Shaping a nanobody against a turtle pyrin domain-containing protein

Our target was a pyrin domain-containing protein from the turtle group Durocryptodira, possibly just one domain of it.

Target sequence: MEKTVTDLLLETLEELGKDDLKRFKWKLKEIKVENQYNNIPWGKLETARPVDVAKELLNYYGEHYRVEVTIQVLRSIHRRDLTDRLTKATQAGKGVTKFFPHT

The binder was a 124-residue nanobody, numbered sequentially, like the target, rather than by an antibody scheme.

Starting sequence: DVQLVESGGGLVHPGGSLRLSCAASGRTFGINTMGWFRQAPGKDREFVAAISRSFDITYYADSVQGRFTISRDNDKNSVYLQMNSLKPEDTAVYYCAALVKTNPNNPNSYFTYWGRGTQVTVSS

Here is the predicted structure of the unmutated complex.
């Protein structure tokens, strides 16, 4: 069974250690997003586990934008290993191409 | 509605280069990711490259990785595809595509707009 985008994001978040998860959540709270989106408030992130963070990413940013936001936050905490993996996984699994269906 | 107009296609010898452009007009404020697809005669349309509006995240098909470079100019709502080291296998109609968010109350409400395409022919 193929991994979903949600599965990939959750696996990525679970690889963060305690300190990196704290940094991730803080950067996620303050990241500058497109005007049509709202930032996730700190109250939803402060005690969030990786699964909760993945849920809030979906709720606030939807199926597509949550990936972009996650990649950027990982860049800002200097986890390029995870950004490279996530970018390749979403491209390899046709994640980006699912949003450009054949016409 | 969003309208996409491609340009820069043409005939080039193997090993040559071309630069494709795609300009978006209309209700462009909702444009998120833009990209390029291509379709050769008798084949399905295939993904080539895409670039996100936010954060400049780029994506490439394996067949073009290292040879093609996608970039964008948000002020002009334009995306560009620099194609180097062209091969006969790159011959196709290249289509610009834009992913546009259609409903601010639904983060999954997207629609895909396509351009009319520009022909790229790589031949001796």
């Amino acid at each position: 069974m193929e991994k979903t985008v949600t599965d990939l994001l959750l696996e990525t978040l679970e690889e963060l250690g305690k300190d990196d998860l704290k940094r991730f959540k803080w950067k996620l709270k303050e990241i500058k997003v497109e005007n049509q989106y709202n930032n996730i408030p700190w109250g939803k992130l402060e005690t969030a586990r990786p699964v909760d963070v993945a849920k809030e990413l979906l709720n606030y940013y939807g199926e597509h934008y949550r990936v972009e936001v996650t990649i950027q936050v990982l860049r800002s905490i200097h986890r390029r290993d995870l950004t490279d993996r996530l970018t390749k996984a979403t491209q390899a699994g046709k994640g980006v191409t699912k949003f450009f269906p054949h016409t | 509605d969003v309208q996409l107009v491609e340009s820069g296609g043409g005939l080039v010898h193997p090993g040559g280069s071309l630069r494709l452009s795609c300009a978006a007009s209309g209700r462009t404020f909702g444009i998120n990711t833009m990209g390029w697809f291509r379709q050769a005669p008798g084949k399905d349309r295939e993904f080539v490259a895409a670039i996100s509006r936010s954060f400049d995240i780029t994506y490439y098909a394996d067949s073009v990785q290292g040879r093609f470079t996608i970039s964008r100019d948000n002020d002009k709502n334009s995306v560009y595809l620099q194609m180097n080291s062209l091969k006969p296998e790159d011959t196709a109609v290249y289509y610009c595509a834009a992913l546009v968010k259609t409903n601010p109350n639904n983060p999954n409400s997207y629609f895909t707009y396509w351009g009319r395409g520009t022909q790229v022919t790589v031949s001796s």

The site spanned helices and loops of the target. Its helical part included H64, Y65, E68 and Q72, with T90, Q91 and V96 farther along. Loops supplied E34, Q36 and Y37 in one region and F100 in another. The nanobody met this surface with all three CDRs and some framework.

Every structure and outcome here came from computation, and no affinity was measured. At each step, a script made one or more swaps in the best design so far, which we will call the reference. Swaps always refer to the binder.

Step 1. Think of Y59G, A98K and N108I together as a large downgrade to predicted binding. In CDR2, Y59 had rested against the target's T87, Q91 and V96. In CDR3, A98 had grazed target F100, and N108 had hydrogen-bonded to the backbone of target E63. The variant could not be placed reliably, so its contacts were unknown. Losing a ring, burying a charge or removing a hydrogen bond could each have hurt. The starting design remained the reference.

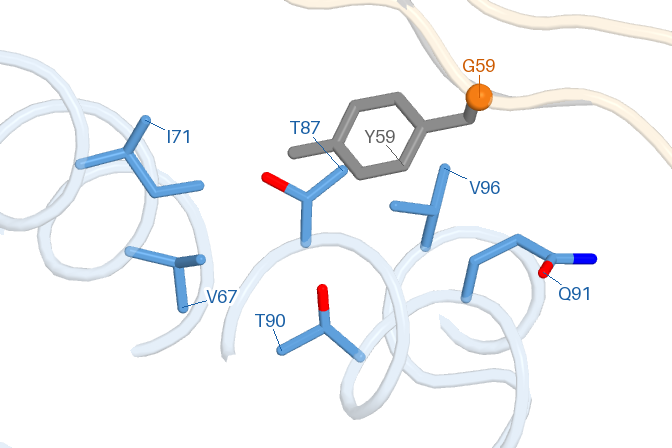
Y59G, laid onto the earlier pose near target T87, Q91 and V96, with the old side chain gray, the new one orange and target residues blue. In every panel, a dashed line is a polar contact in that particular model; a bond that most other predictions lack is treated as absent in the text.

Step 2. Computed for R53M with Y59W: tighter binding to the target. In CDR2, methionine gave up arginine's salt bridge to target E34 and only brushed that residue. Tryptophan kept tyrosine's contacts with target T87, Q91 and V96, reached E68 and hydrogen-bonded to T90. Binder S52 also gained a hydrogen bond to target E68. The broader ring and its NH donor offered a plausible explanation, though this step could not separate the swaps. Both were carried forward.

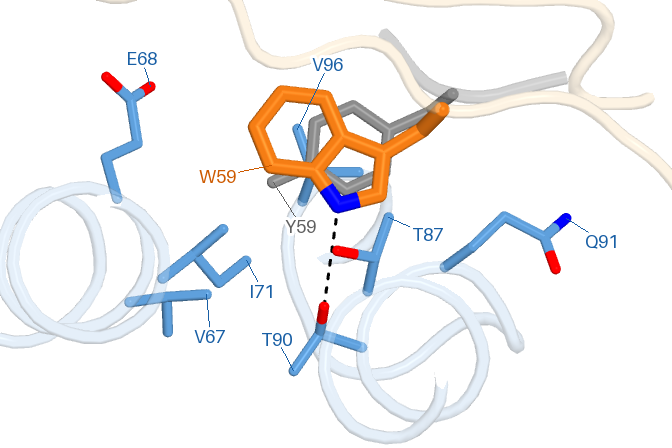
Y59W among target E68, T87, T90, Q91 and V96.

Step 3. Relative to the reference, N32Q, W59Y and K101N left the predicted association about the same. In CDR1, glutamine replaced asparagine's faint contacts with a hydrogen bond to target Y37. Tyrosine at 59 lost target T87 and T90 but hydrogen-bonded to E68. In CDR3, asparagine traded lysine's packing against target Q36 and Y37 for a backbone hydrogen bond to Q36. Gains and losses may have cancelled, and we kept the reference.

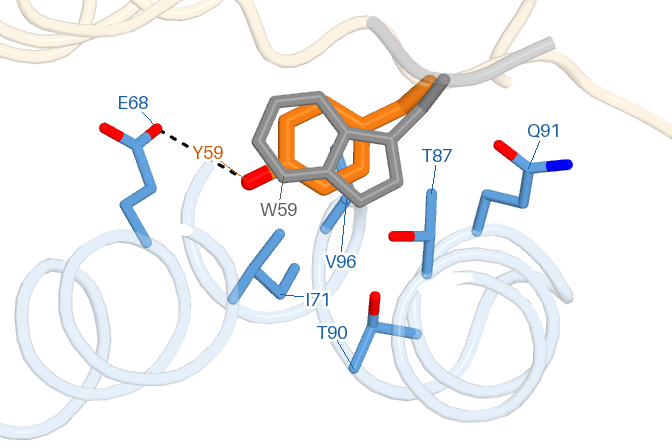
W59Y beside target E68, T90, Q91 and V96.

Step 4. For N103K, the predicted result was parity with the reference. Neither asparagine nor lysine at this CDR3 position made lasting contact with the target, so the added charge presumably had no partner. The swap was not kept.

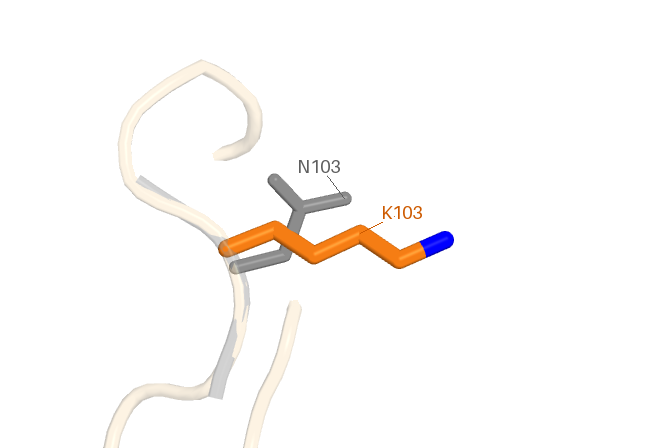
N103K, with no target residue close enough to be drawn.

Step 5. Predicted affinity for S54G, D56H and P104A: severely compromised. In CDR2, S54 had hydrogen-bonded to target E34 and nestled against Y65, whereas glycine only skimmed E34. The backbone bond from D56 to target R75 vanished with histidine, and alanine lost P104's light touch on target Q36. The pose shifted, costing the binder's T33 and A97 their contact with target F100. Disturbing CDR2 may have unsettled the wider interface. The reference stayed.

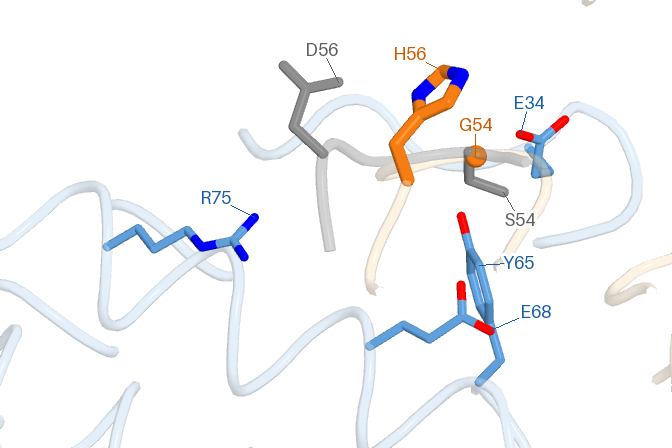
S54G and D56H near target E34, Y65, E68 and R75.

Step 6. Y110L on the binder: predicted binding flat against the reference. This CDR3 tyrosine had hydrogen-bonded to target Y37 and leaned on H64. Leucine lay against target F99 instead, while binder F29 and K101 picked up contacts with target Q36. Those replacements apparently made up for the ring and its hydroxyl, but the swap was not carried forward.

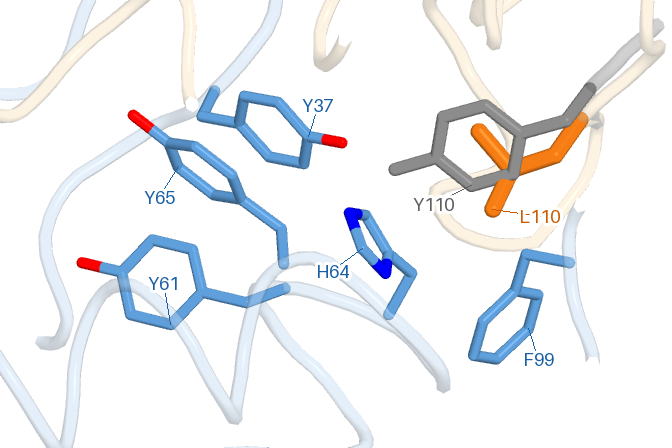
Y110L among target Y37, H64 and F99.

Step 7. Think of S52D with P104I as a steep downgrade to modelled binding. S52 in CDR2 had hydrogen-bonded to target E68, while P104 in CDR3 had hardly reached target Q36. No dependable pose emerged. Aspartate would put a negative charge beside a glutamate, making repulsion a reasonable suspect, although removing proline could also have altered the loop. Both swaps were dropped.

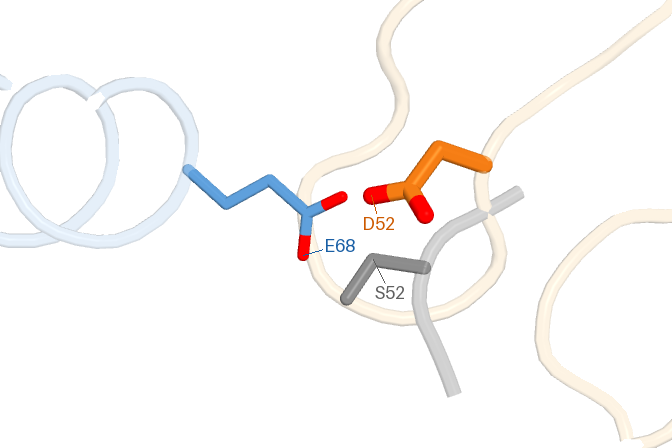
S52D and target E68.

Step 8. Computed for N32F with I57L: weaker binding to the target. Phenylalanine pressed against target E34, H64 and Y65, where asparagine had made only glancing contact. In CDR2, leucine kept isoleucine's partners, target E68 and I71. Binder Y110 lost its hydrogen bond to target Y37, but step 6 had tolerated that. The contacts did not explain the decline, and the reference stood.

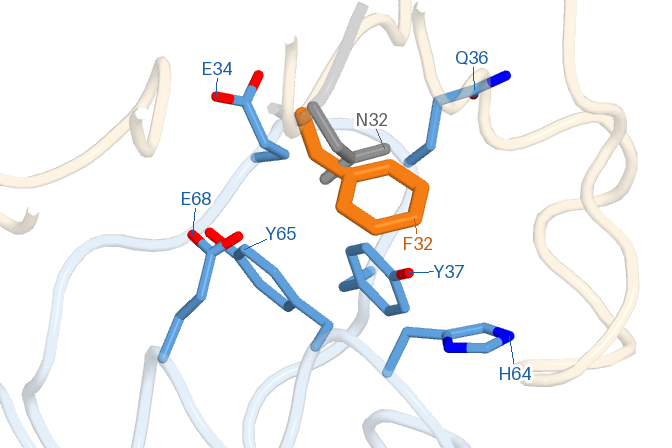
N32F among target E34, Y37, H64 and Y65.

Step 9. Relative to the reference, N32H with S54M weakened the predicted association. Histidine settled against target E34 and Y65 and hydrogen-bonded to E68. Methionine reached target K32, V33 and E34, but lost serine's hydrogen bond to E34 and its contact with Y65. One reading was that a long, nonpolar side chain suited this small polar spot poorly, though histidine may have contributed. Neither swap was kept.

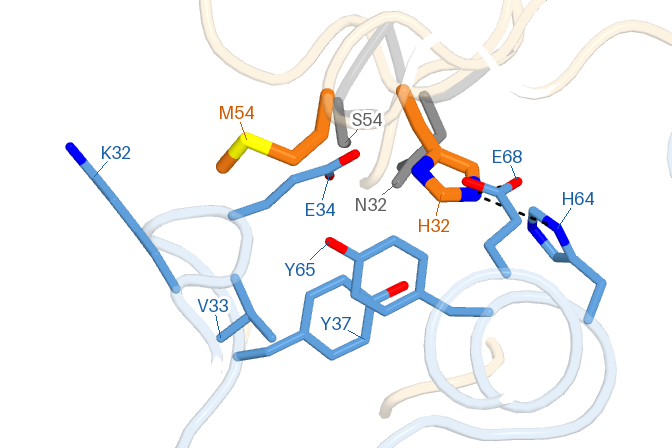
N32H and S54M near target K32, V33, E34, Y65 and E68.

Step 10. For N32L, W59Y and K101L, the predicted result was a gain over the reference. L32 fitted against target E34, Y37 and Y65, firming up asparagine's loose contacts. L101 kept lysine's partners, target Q36 and Y37, without the charge. Y59 again exchanged the hydrogen bond to target T90 for one to E68. The backbones of binder G30 and P107 gained bonds to target E34 and Y37, respectively, while S54 let go of E34.

Step 3 had made the same change at 59, with polar residues at 32 and 101, and gained nothing. That comparison pointed to one or both leucines, probably because they suited the faces of the target's tyrosine rings. All three swaps entered the reference.

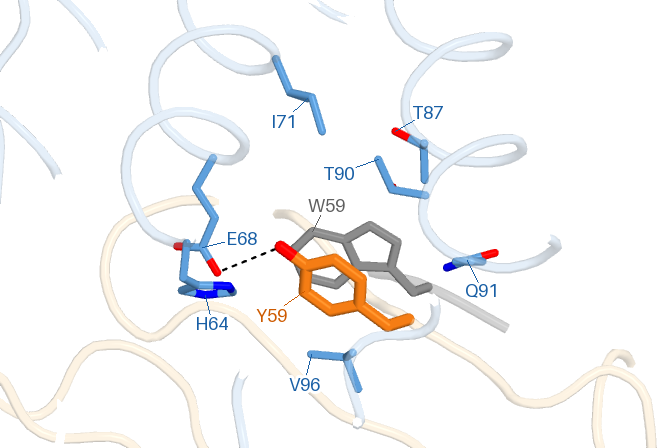
W59Y with target E68, T90, Q91 and V96.

Step 11. Predicted affinity for I31V, S54D and L99G: badly compromised. I31 in CDR1 had only brushed target E34, but S54 had hydrogen-bonded to target Y65, and L99 in CDR3 had nested among target H64, F99 and F100. The variant had no trustworthy placement. Glycine would empty that aromatic niche, and aspartate would bring negative charge near target E34, so either might have been responsible. We kept the reference.

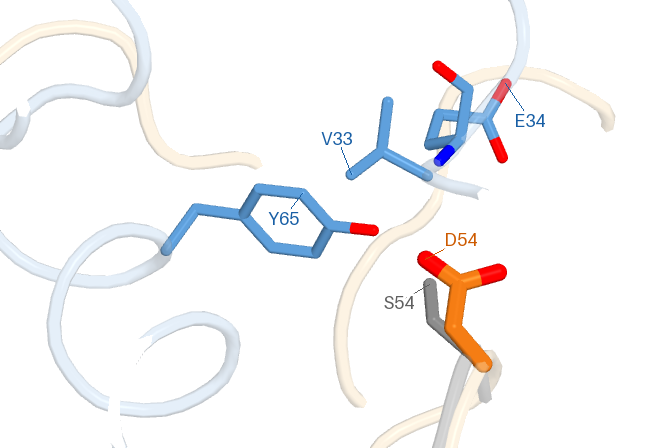
S54D, laid onto the earlier pose near target V33, E34 and Y65.

Step 12. S54I and I57S on the binder: predicted binding far down against the reference. Isoleucine at 54 touched target V33 and gave up serine's hydrogen bond and packing with Y65. Serine at 57 hydrogen-bonded to target E68 and Q72 but abandoned isoleucine's contact with I71. Binder G30 and L32 also lost hold of target E34. The new polar bonds seemed a poor return for the lost fit, and both swaps were discarded.

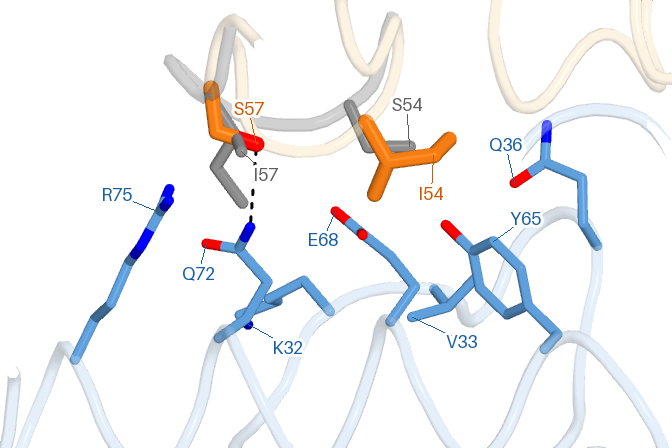
I57S and S54I, with the old binder laid onto the new pose, near target V33, Y65, E68 and Q72.

Step 13. Think of A97G with P107Y as a downgrade to expected binding. Both lay in CDR3. Glycine scarcely reached target F100, which alanine's methyl had touched. P107 had sat against target Y37, Y60 and Y61, with a backbone hydrogen bond to Y37, whereas tyrosine merely skimmed target N59, Y61, G62 and E63. The compact proline probably fitted better, and both swaps may have loosened the loop. The reference was unchanged.

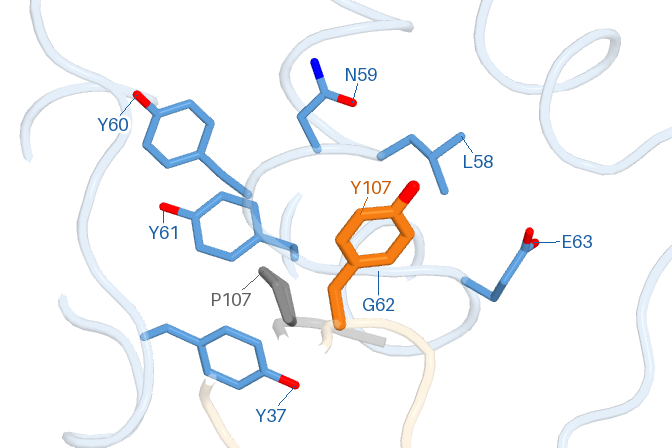
P107Y beside target Y37, N59, Y60, Y61, G62 and E63.

Step 14. Computed for S54D with Y59I: much weaker binding to the target. S54 had hydrogen-bonded to target Y65, while Y59 had bonded to target E68 and covered Q91 and V96. Without a credible pose, we could only infer causes. Aspartate again approached an acidic patch, and isoleucine lacked tyrosine's reach and hydroxyl. Neither swap survived.

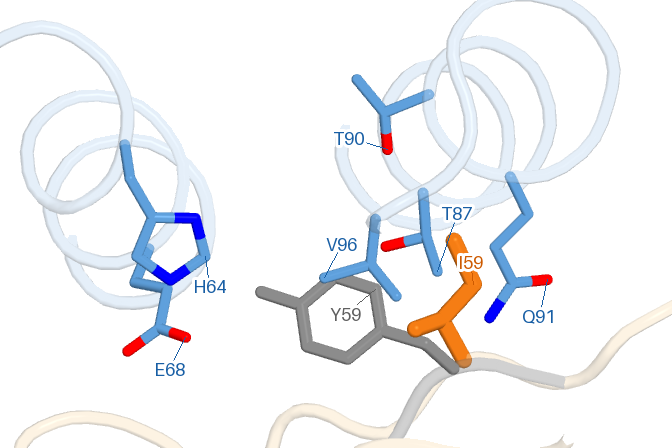
Y59I, laid onto the earlier pose near target E68, T90, Q91 and V96.

Step 15. Relative to the reference, F55Y, Y59L and N108I greatly weakened the predicted association. F55 in CDR2 had been enclosed by target I31, Y65, E68, V69 and Q72, where an added hydroxyl might not fit. Leucine at 59 removed the ring that had met target Q91 and V96, and isoleucine at 108 removed the amide suited to the backbone of target E63. The complex could not be modelled with confidence, and no swap could be singled out. The reference held.

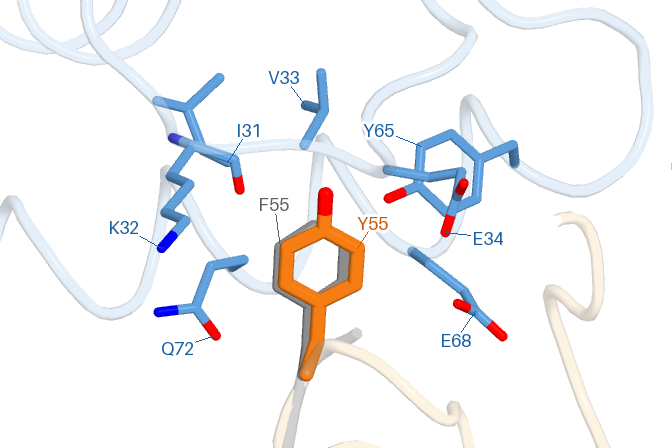
F55Y, laid onto the earlier pose among target I31, Y65, E68, V69 and Q72.

Step 16. For Y59W alone, the predicted result was a gain over the reference. Tryptophan kept contact with target Q91 and V96, lay against E68 in place of hydrogen-bonding to it, and restored the bond to T90. Binder D62 gained a hydrogen bond to target Q91, although G30 lost its bond to target E34. Here the credit belonged to one swap, probably because the larger ring filled the space while keeping a donor. It also suggested that step 10 had improved despite its tyrosine. W59 was carried forward.

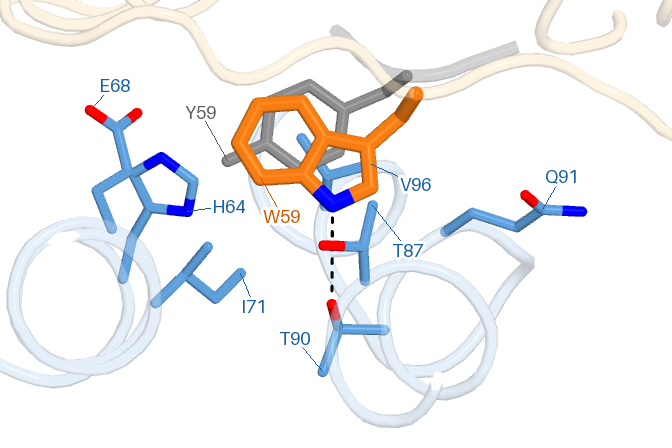
Y59W surrounded by target E68, T90, Q91 and V96.

That variant was the best overall. It differed from the start by N32L, R53M, Y59W and K101L, had a confidently modelled interface, and was predicted to bind far better.

Final sequence: DVQLVESGGGLVHPGGSLRLSCAASGRTFGILTMGWFRQAPGKDREFVAAISMSFDITWYADSVQGRFTISRDNDKNSVYLQMNSLKPEDTAVYYCAALVLTNPNNPNSYFTYWGRGTQVTVSS

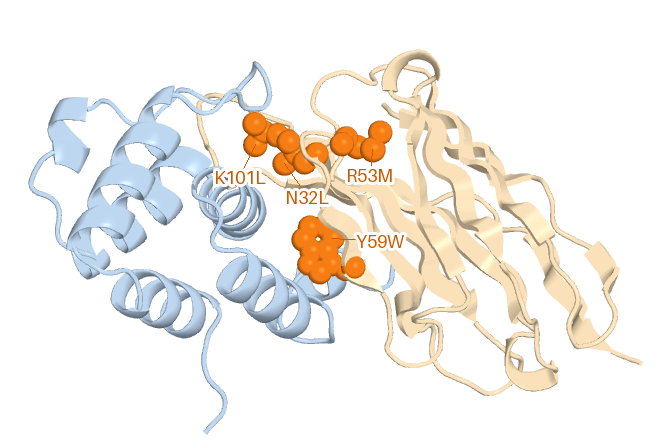
The whole final complex, with the target pale blue, the binder pale orange and the side chains that differ from the start as orange spheres.

So what did this target want? The predictions favored a large aromatic at binder position 59, best of all tryptophan, against target E68, T90, Q91 and V96. They favored leucines at 32 and 101, tested as a pair, around target Y37. The best design also retained small, neutral hydrogen-bonding serines at 52 and 54, nonpolar F55 and I57 against the target's helix, and A97 and L99 against target F100. Compact P107 met the target's tyrosines, and the amide of N108 met its backbone. The salt bridge from 53 proved dispensable alongside W59, and positions 103 and 110 each tolerated the one swap tried.

The predictions disfavored designs with aspartate at 52 or 54 near the target's glutamates, other replacements of S54, rings at 32 or 107, glycine at 97 or 99, or a nonaromatic residue at 59. All of those came in combination with other swaps, so they remained cautions rather than isolated effects.